# Fitting an antibody to an excisionase-family protein

This site poses a mixed chemical problem: a binder must cover exposed aromatic and aliphatic side chains while satisfying the charged groups and bare backbone beside them. The target is an excisionase-family DNA binding domain-containing protein from Pelosinus propionicus DSM 13327, and the binder is an antibody Fv. All structures and binding outcomes here come from computational prediction, not from experiment.

Target: MPIKSPFLNVKETAEYLNIPLSRAAWAVGGIKFPAIQFGSHWRIHKEKLDEWVKENPAFLAELRAPLRGREQHGD

Starting design: VH: QVQLQESGAELVRPGASVKLSCKASGYTFTDYWMNWVKQRPGQGLEWIGNIFPGDGDINYNQKFKDKATLTVDKSSNTAYIQLSSPTSEDSAVYYCTRQSSRFDYWGQGTTLTVSA VL: DIQLTQSPALMSASPGEKVTMTCSASSSVEYMYWYQQKPRSSPKPWIYLTSKLASGVPARFSGSGSGTSYSLTISSMEAEDAATYYCQQRSNYTLTFGGGTKLELK

Here is the predicted structure of the unmutated complex.
């Protein structure tokens, strides 16, 4: 087995939490969310993310809720 | 070396739809929210809305919901704002800005003038 | 939507003076963000997450506050600090700016 990285990028985080990529990107800017930015790249530590999920169920539920005021545009 | 290069100044007649562009380079375009901000001469900043190029998610300031349409072209790393039925109140500088925790990189701004 | 009110709208300070400007929110917000804008230039990120300085911001700047009351402080005014400062909040995938405080060199 190759060495498995303990860090997720934004796309992997969205898949892991089962949320849209845009919402994962919105979340990584929060002070409590376990994300580190290296230049233009985000890194989210998986074990810290698991701890965060346990400690922030209301915030996670908000990330999964239907967007208020969201409009779909065919472009 | 993140860069946001906006299109050049525009002069339009009232009612003539206009589309402004913001070309992104130096980062993964599909990984960040792109925001648009309006500033009228001598006035403060107004947030118009944002779009997430990676999945097309869009949010608008209610004030601009019937005025602005945000789109992206992922193949060219370009974000667009289209202003419908412009009036003199739409004369302003329009900025695109990338969002991390904050608006960390800004375009140079596009001046739109809507002539009487 | 959350309205942000900045005070004062206009102020002056001499070199070396302490400067404090405020940003009041119509309802509680978690964090406040600040931007500096000079004439004919794009705004620059200045303070984020209430108290963290953006890259390149001099240590004489600080941010503080919680709930509905936030401030930006310059411990000792310098000429290059003359600018307009905007506060900003983010919530529910939307953002709001304050009206700005214009700081002039006296």
């Amino acid at each position: 087995m190759p060495i498995k990285s303990p860090f997720l990028n934004v796309k992997e985080t969205a898949e892991y939490l089962n949320i849209p990529l845009s919402r994962a990107a919105w979340a990584v800017g929060g002070i409590k969310f376990p994300a580190i930015q290296f230049g233009s790249h985000w890194r989210i530590h998986k074990e810290k993310l698991d701890e965060w999920v346990k400690e922030n169920p209301a915030f996670l539920a908000e990330l999964r809720a239907p967007l208020r005021g969201r409009e779909q545009h065919g472009d | 070396q993140v860069q946001l290069q906006e299109s050049g100044a525009e002069l339009v007649r009232p009612g003539a739809s206009v589309k402004l562009s913001c070309k992104a380079s130096g980062y993964t375009f599909t990984d960040y929210w792109m925001n648009w901000v309006k500033q009228r001469p001598g006035q403060g900043l107004e947030w118009i809305g944002n779009i997430f190029p990676g999945d097309g998610d869009i949010n608008y300031n209610q004030k601009f919901k019937d005025k602005a349409t945000l789109t992206v072209d992922k193949s060219s790393n370009t974000a667009y704002i289209q202003l419908s039925s412009p009036t003199s109140e739409d004369s302003a500088v329009y900025y695109c800005t990338r969002q991390s925790s904050r608006f960390d990189y800004w375009g140079q701004g596009t001046t739109l003038t809507v002539s009487a | 939507d959350i309205q942000l009110t900045q005070s004062p709208a206009l102020m002056s300070a001499s070199p070396g003076e302490k400067v404090t400007m405020t940003c009041s929110a119509s309802s509680s917000v978690e964090y406040m963000y600040w931007y500096q804008q000079k004439p004919r230039s794009s705004p620059k990120p200045w303070i984020y997450l209430t108290s963290k300085l953006a890259s390149g911001v001099p240590a004489r700047f600080s941010g503080s506050g919680s709930g509905t009351s936030y401030s930006l402080t310059i411990s000792s005014m310098e000429a290059e600090d003359a600018a307009t400062y905007y506060c900003q909040q983010r919530s529910n995938y939307t953002l709001t700016f304050g009206g700005g405080t214009k700081l002039e060199l006296k």

H: and L: mark the binder's heavy and light chains, each numbered sequentially, and unprefixed residues belong to the target. Each mutant is built on and compared with the running best, initially the starting design.

## Mutant 1

With H:p.Asp31Thr, H:p.Asp57Ser, L:p.Asn92Asp and L:p.Tyr93Leu, the design is predicted to bind worse. H:Asp57 in CDR-H2 normally hydrogen-bonds to Ser22 and pairs with Arg70, while L:Tyr93 in CDR-L3 rests against Arg23, Trp26 and Leu67. Losing that charge and ring may be costly, but the mutant has no reliable pose to inspect.

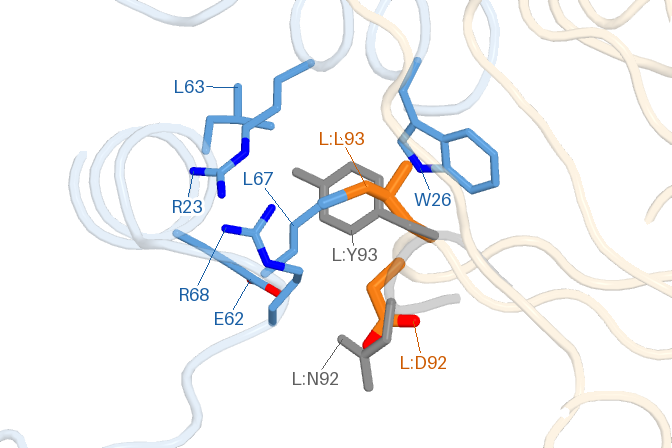
L:p.Tyr93Leu and L:p.Asn92Asp near Arg23, Trp26 and Glu62, with old side chains gray, new ones orange and target residues blue. The close-ups each come from a single predicted structure, whose polar contacts are dashed; some don't hold up in repeat predictions, and the text doesn't count them.

## Mutant 2

Computed binding goes down with H:p.Trp33Ile and L:p.Asn92Tyr, and the pose becomes uncertain. H:Trp33 in CDR-H1 lies against Ser22 and Trp26 and hydrogen-bonds to the Ser22 backbone, a bond isoleucine's side chain cannot make. L:Asn92 only grazes Glu62, so the tryptophan is the likelier loss.

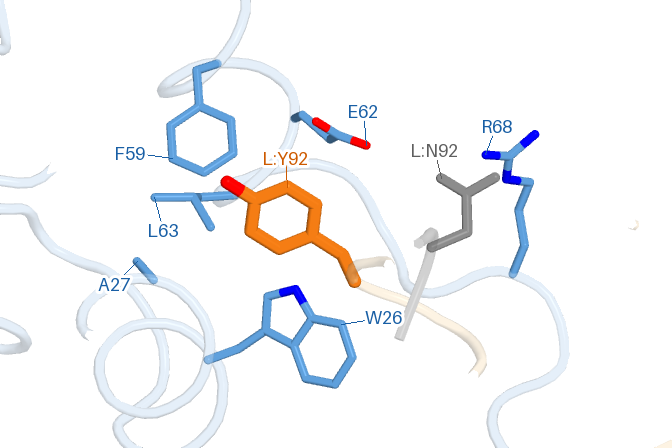
L:p.Asn92Tyr near Trp26 and Glu62.

## Mutant 3

The pair H:p.Asp55Phe and H:p.Asp57Glu is expected to hurt. H:Asp55 hydrogen-bonds to both the side chain and backbone of Ser22. Phenylalanine can do neither, whereas glutamate at least preserves the charge at H:57. No dependable pose emerges to separate their effects.

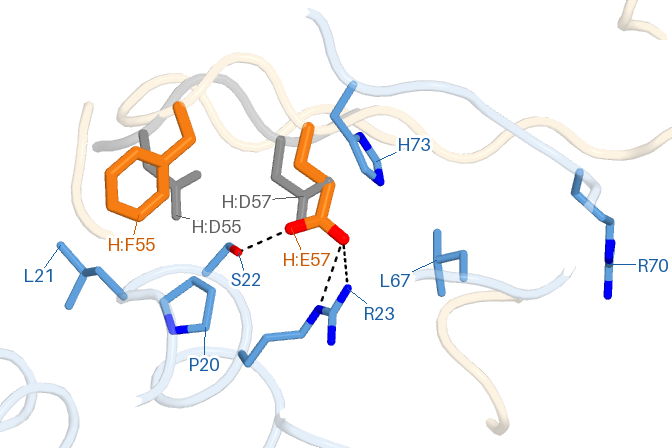
H:p.Asp55Phe and H:p.Asp57Glu near Ser22 and Arg70.

## Mutant 4

The calculation disfavors H:p.Phe52Gln with H:p.Gly54Asp, leaving the binder's placement unclear. H:Phe52 in CDR-H2 covers Leu21, Ser22 and Ala25, a largely nonpolar patch that probably suits glutamine less well. H:Gly54 has no stable contact, though replacing a glycine can strain a loop.

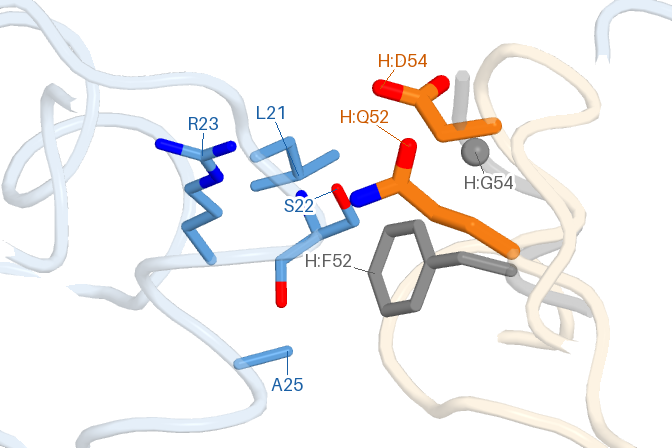
H:p.Phe52Gln and H:p.Gly54Asp near Leu21, Ser22 and Ala25.

## Mutant 5

H:p.Ser100Gly and L:p.Leu95Ile leave computed binding about the same. In CDR-H3, serine skims Trp42 and glycine skims Gly29, Gln37 and Trp42, while isoleucine loosens the contact of L:95 with Trp26. Neither mutation is kept, so the starting design remains the running best.

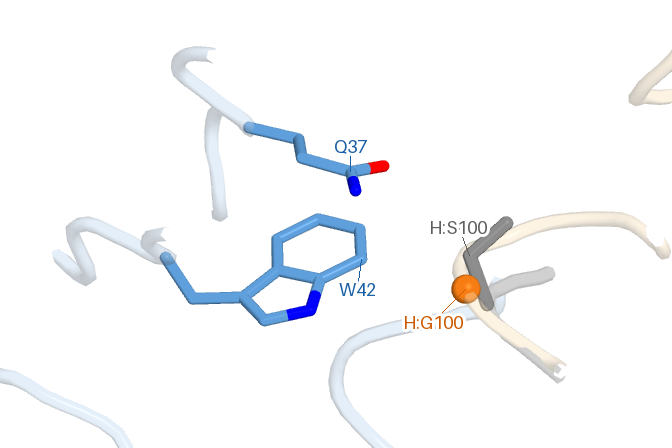
H:p.Ser100Gly near Gln37 and Trp42.

## Mutant 6

The modelled interaction gets weaker with H:p.Gly54Tyr, H:p.Asp57Leu, L:p.Arg90Leu and L:p.Asn92Arg. Leucine can reproduce neither the salt bridge from H:Asp57 to Arg70 nor the hydrogen bond from L:Arg90 to the Trp26 backbone. Either loss could matter, but there is no trustworthy pose to say which.

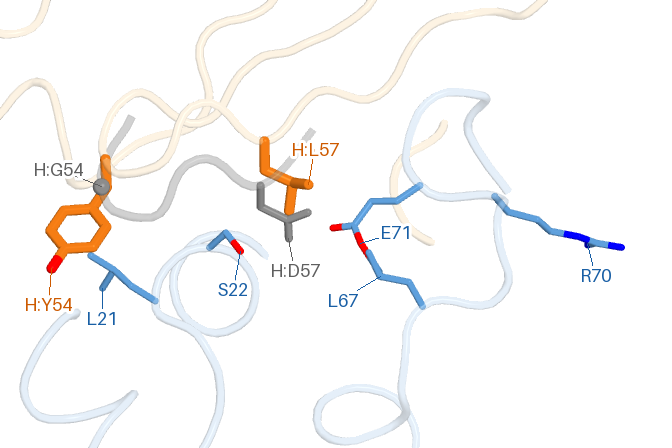
H:p.Asp57Leu and H:p.Gly54Tyr near Ser22 and Arg70.

## Mutant 7

A CDR-H2 carrying H:p.Gly56Arg, H:p.Asp57Glu, H:p.Ile58Gln and H:p.Asn59Glu is predicted to bind better. The pose shifts, and H:Glu57 keeps the Ser22 hydrogen bond while trading Arg70 for salt bridges to Arg23 and Arg68. H:Glu59, at a previously idle position, also pairs with Arg68. H:58 leaves His73 for Gly69 and forms a backbone-to-backbone hydrogen bond with Arg68, which H:Arg56 brushes.

Two acids facing two arginines plausibly explain the gain, although mutant 3 shows that H:Glu57 does not guarantee one. All four mutations enter the running best.

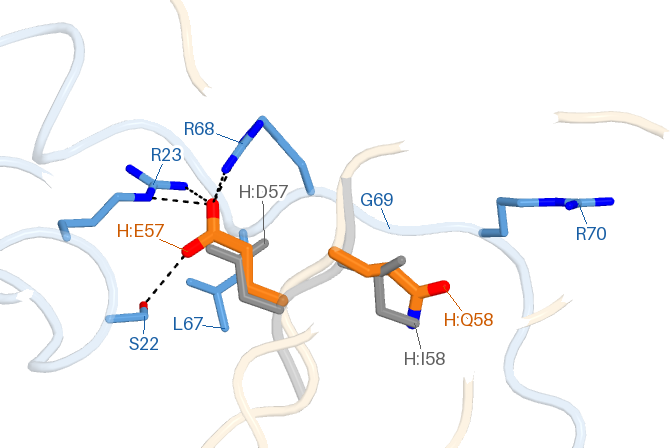
H:p.Asp57Glu and H:p.Ile58Gln near Arg23, Arg68 and Gly69.

## Mutant 8

Computed binding drops sharply with H:p.Trp33His, H:p.Asn50Arg, H:p.Glu59Asp and L:p.Tyr93His, and no clear pose survives. Histidines shrink two rings that lie against Trp26, and the shorter aspartate may fall short of Arg68. H:50, which only grazes Trp26, also brings positive charge toward an arginine-rich surface.

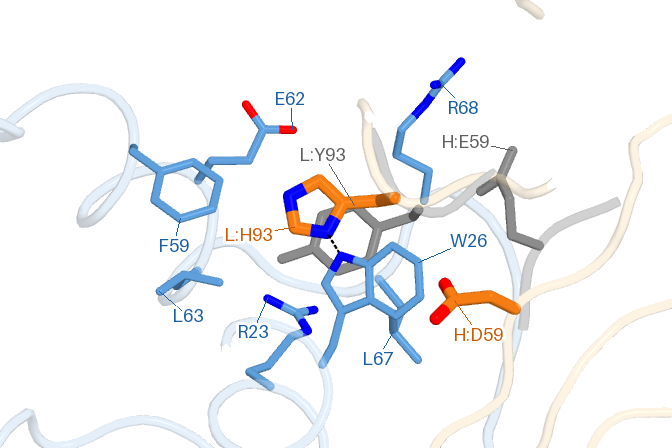
L:p.Tyr93His and H:p.Glu59Asp near Trp26 and Arg68.

## Mutant 9

H:p.Phe52Asn together with L:p.Leu49Gln is strongly disfavored by the calculation. Polar amides replace the ring over Leu21 and Ala25 and the CDR-L2 leucine against Gly29. With the pose unresolved, lost nonpolar packing is only an inference.

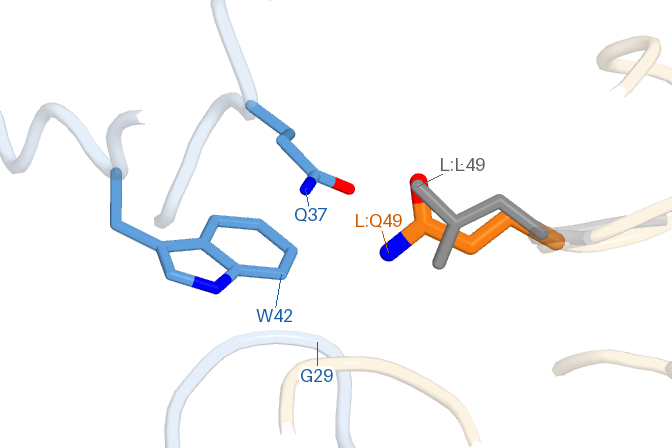
L:p.Leu49Gln near Gly29, Gln37 and Trp42.

## Mutant 10

The modelled interaction gets stronger with L:p.Glu30Val and L:p.Asn92Ser. In CDR-L1, glutamate touches Ile31 and hydrogen-bonds to the Lys32 backbone, whereas valine gives up the bond and nestles against both residues. A small nonpolar group may suit this spot better. L:92 grazes Trp26 before and after, and both mutations are carried forward.

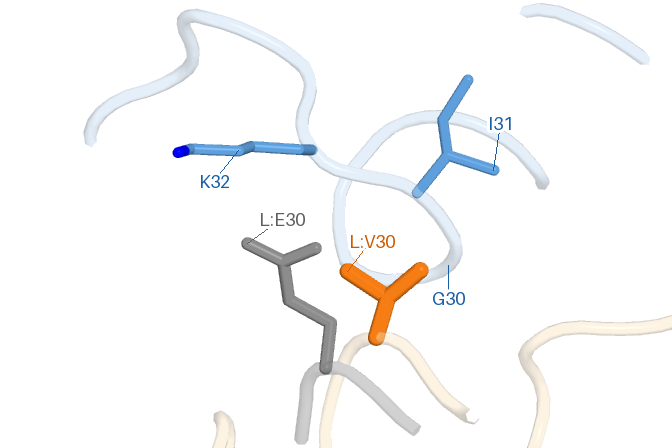
L:p.Glu30Val near Ile31 and Lys32.

## Mutant 11

The set H:p.Phe52Tyr, H:p.Asp55Ser, H:p.Arg56Asp and L:p.Tyr48Thr is expected to hurt badly and yields no credible pose. Tyrosine adds a hydroxyl at the Leu21 patch, serine may not reach Ser22, and H:Asp56 puts negative charge near Asp75. The framework residue L:Tyr48 also gives up a ring that brushes Gln37. Any of these could contribute.

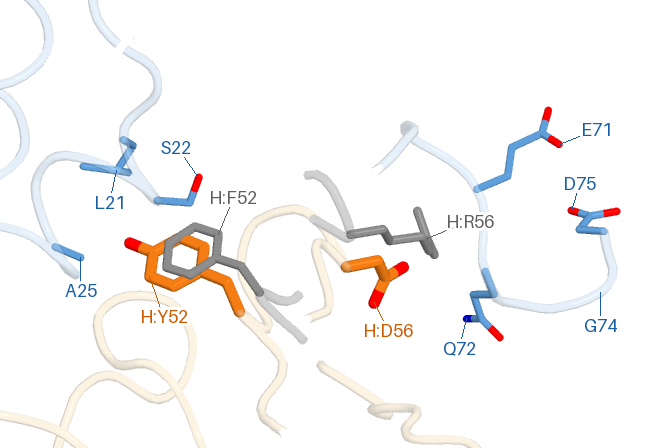
H:p.Phe52Tyr and H:p.Arg56Asp near Leu21 and Asp75.

## Mutant 12

With H:p.Phe52Thr, H:p.Arg56Tyr, H:p.Ser101Ile and L:p.Val30Leu, the design is predicted to bind far worse. H:Ser101 in CDR-H3 sits against Trp42 and hydrogen-bonds to Gln37, so isoleucine adds bulk and removes a hydroxyl. Threonine probably covers less of the Leu21 patch. The pose is too uncertain to apportion the loss.

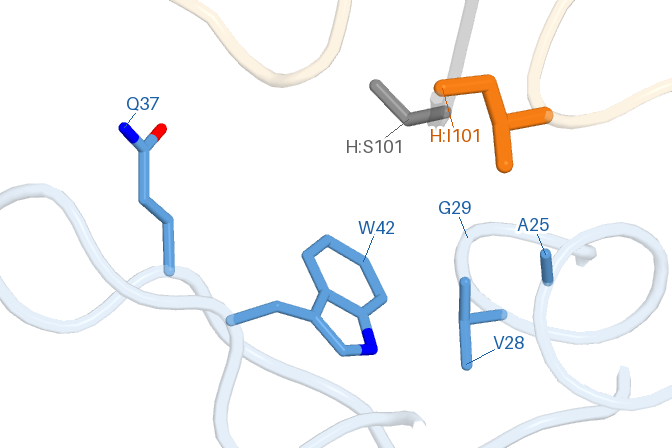
H:p.Ser101Ile near Gln37 and Trp42.

## Mutant 13

H:p.Phe52Ile and L:p.Tyr48Arg send computed binding steeply down, without a settled pose. Isoleucine is nonpolar, which suggests that the Leu21 patch needs phenylalanine's shape as well. However, the new charge near Gln37 could also be responsible.

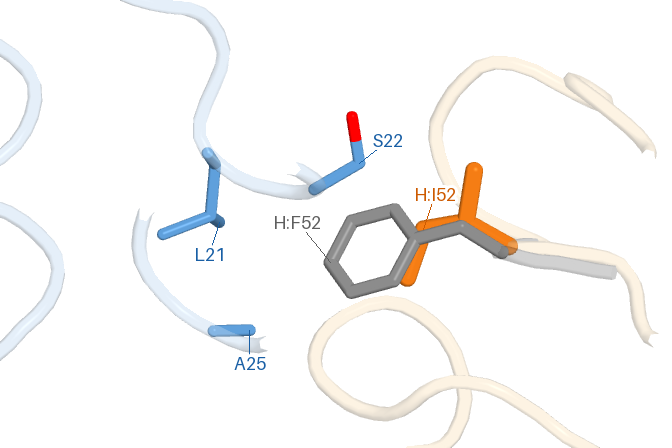
H:p.Phe52Ile near Leu21, Ser22 and Ala25.

## Mutant 14

The calculation favors H:p.Asp55Asn with H:p.Arg102Ala. Asparagine retains the Ser22 hydrogen bond and the Leu67 contact, so these need no charge. Alanine drops a faint contact between CDR-H3 and Gln37. The contacts do not explain the gain, and both mutations join the running best.

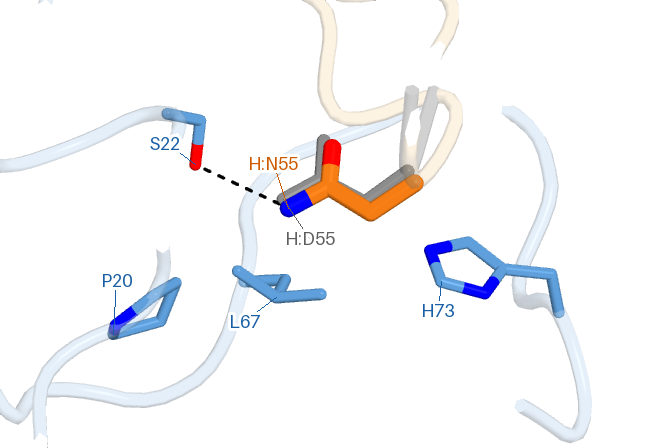
H:p.Asp55Asn near Ser22 and Leu67.

## Mutant 15

H:p.Tyr32Asp and H:p.Gln99Asn are expected to help. The old residues only skim Ser40 and Trp26, respectively, and the new ones make no lasting contact. Elsewhere, H:Ala102 meets Gln37, H:Phe103 meets Ser40 and H:Glu57 hydrogen-bonds to the Arg68 backbone, while L:Arg90 loses contacts with the Trp26 backbone and Gly29. Smaller side chains may let CDR-H3 settle closer. Both mutations are kept.

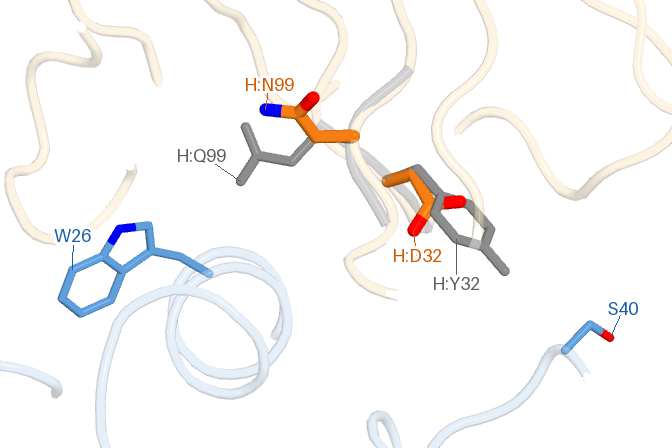
H:p.Tyr32Asp and H:p.Gln99Asn near Trp26 and Ser40.

## Mutant 16

The modelled interaction gets much weaker with L:p.Tyr33Asn and L:p.Tyr48Phe. L:Tyr33 hydrogen-bonds to the Gly29 backbone and L:Tyr48 now hydrogen-bonds to Gln37, and both bonds vanish in the mutant. The pose shifts, pulling H:Glu57 off Arg68 in packing and backbone bonding despite new contacts with Trp26 elsewhere. The two hydroxyls may together hold the binder in register.

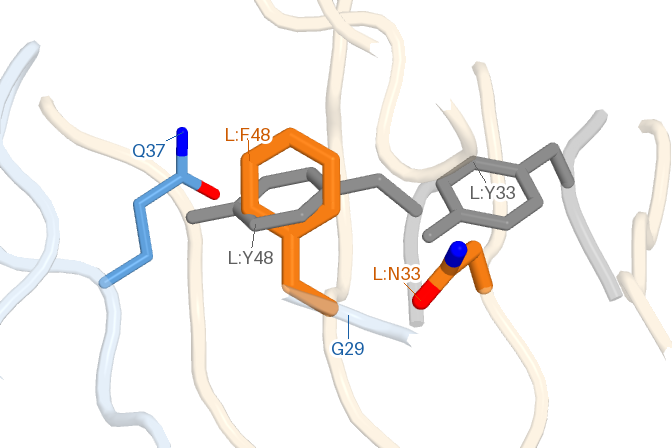
L:p.Tyr48Phe and L:p.Tyr33Asn near Gln37 and Gly29.

## Mutant 17

Combining H:p.Phe52Ile, L:p.Tyr31Phe, L:p.Ser91Leu and L:p.Ser92Asn is heavily disfavored by the calculation, and the pose is indeterminate. Besides the lost ring at Leu21, leucine removes the hydroxyl of L:Ser91, which hydrogen-bonds to the Gly30 backbone. The changes beside Gly29 and Trp26 look chemically milder.

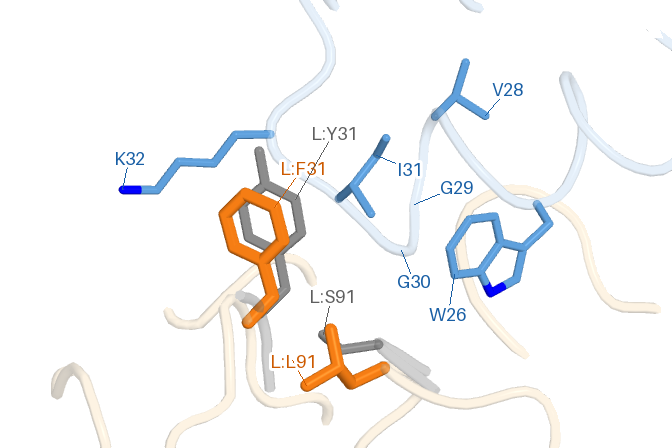
L:p.Tyr31Phe and L:p.Ser91Leu near Gly29 and Gly30.

## Mutant 18

A design with H:p.Glu57Ile and L:p.Tyr93Arg is predicted to bind much worse, with no convincing pose. Isoleucine cannot sustain glutamate's polar network with Ser22, Arg23 and Arg68. Arginine replaces a ring lying against Trp26 and Arg68, and may be repelled by the latter.

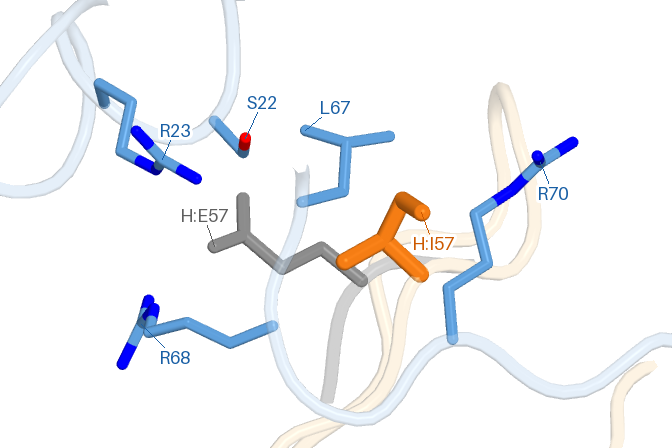
H:p.Glu57Ile near Ser22, Arg23 and Arg68.

## What this target wants

The best design is mutant 15, which accumulates the mutations of mutants 7, 10, 14 and 15. It is predicted to bind far better than the start, and its interface is modelled with confidence.

Final design: VH: QVQLQESGAELVRPGASVKLSCKASGYTFTDDWMNWVKQRPGQGLEWIGNIFPGNREQEYNQKFKDKATLTVDKSSNTAYIQLSSPTSEDSAVYYCTRNSSAFDYWGQGTTLTVSA VL: DIQLTQSPALMSASPGEKVTMTCSASSSVVYMYWYQQKPRSSPKPWIYLTSKLASGVPARFSGSGSGTSYSLTISSMEAEDAATYYCQQRSSYTLTFGGGTKLELK

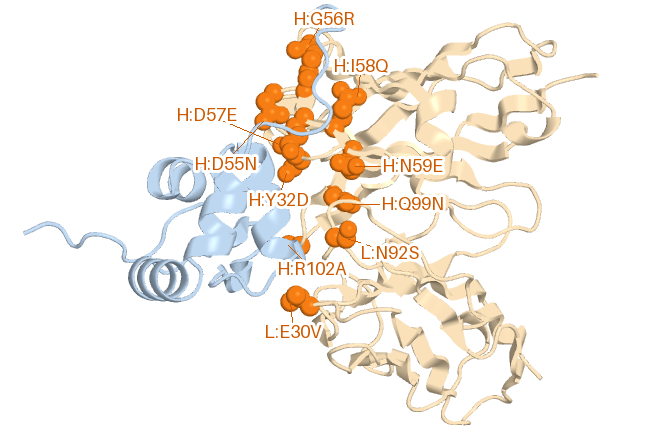
The final complex, with the target pale blue, the binder pale orange and side chains that differ from the start as orange spheres.

The predictions favor a CDR-H2 that answers Arg23 and Arg68 with glutamates at H:57 and H:59 and offers Ser22 a hydrogen-bonding partner such as H:Asn55. They also favor keeping H:Phe52 over Leu21, H:Trp33 against Ser22 and L:Tyr93 against Trp26 and Arg68.

Across the rest of the site, the favored design places a small nonpolar L:Val30 at Ile31 and Lys32. Hydroxyl-bearing residues supply hydrogen bonds: L:Tyr33 to Gly29, L:Tyr48 to Gln37, L:Ser91 to Gly30 and H:Ser101 to Trp42.

The calculations argue against replacing the three central aromatics, removing the acid at H:57 or stripping those hydroxyls. Every mutant that changes H:Phe52 loses computed binding. Because mutations always arrive in groups, each preference for a single position remains an inference.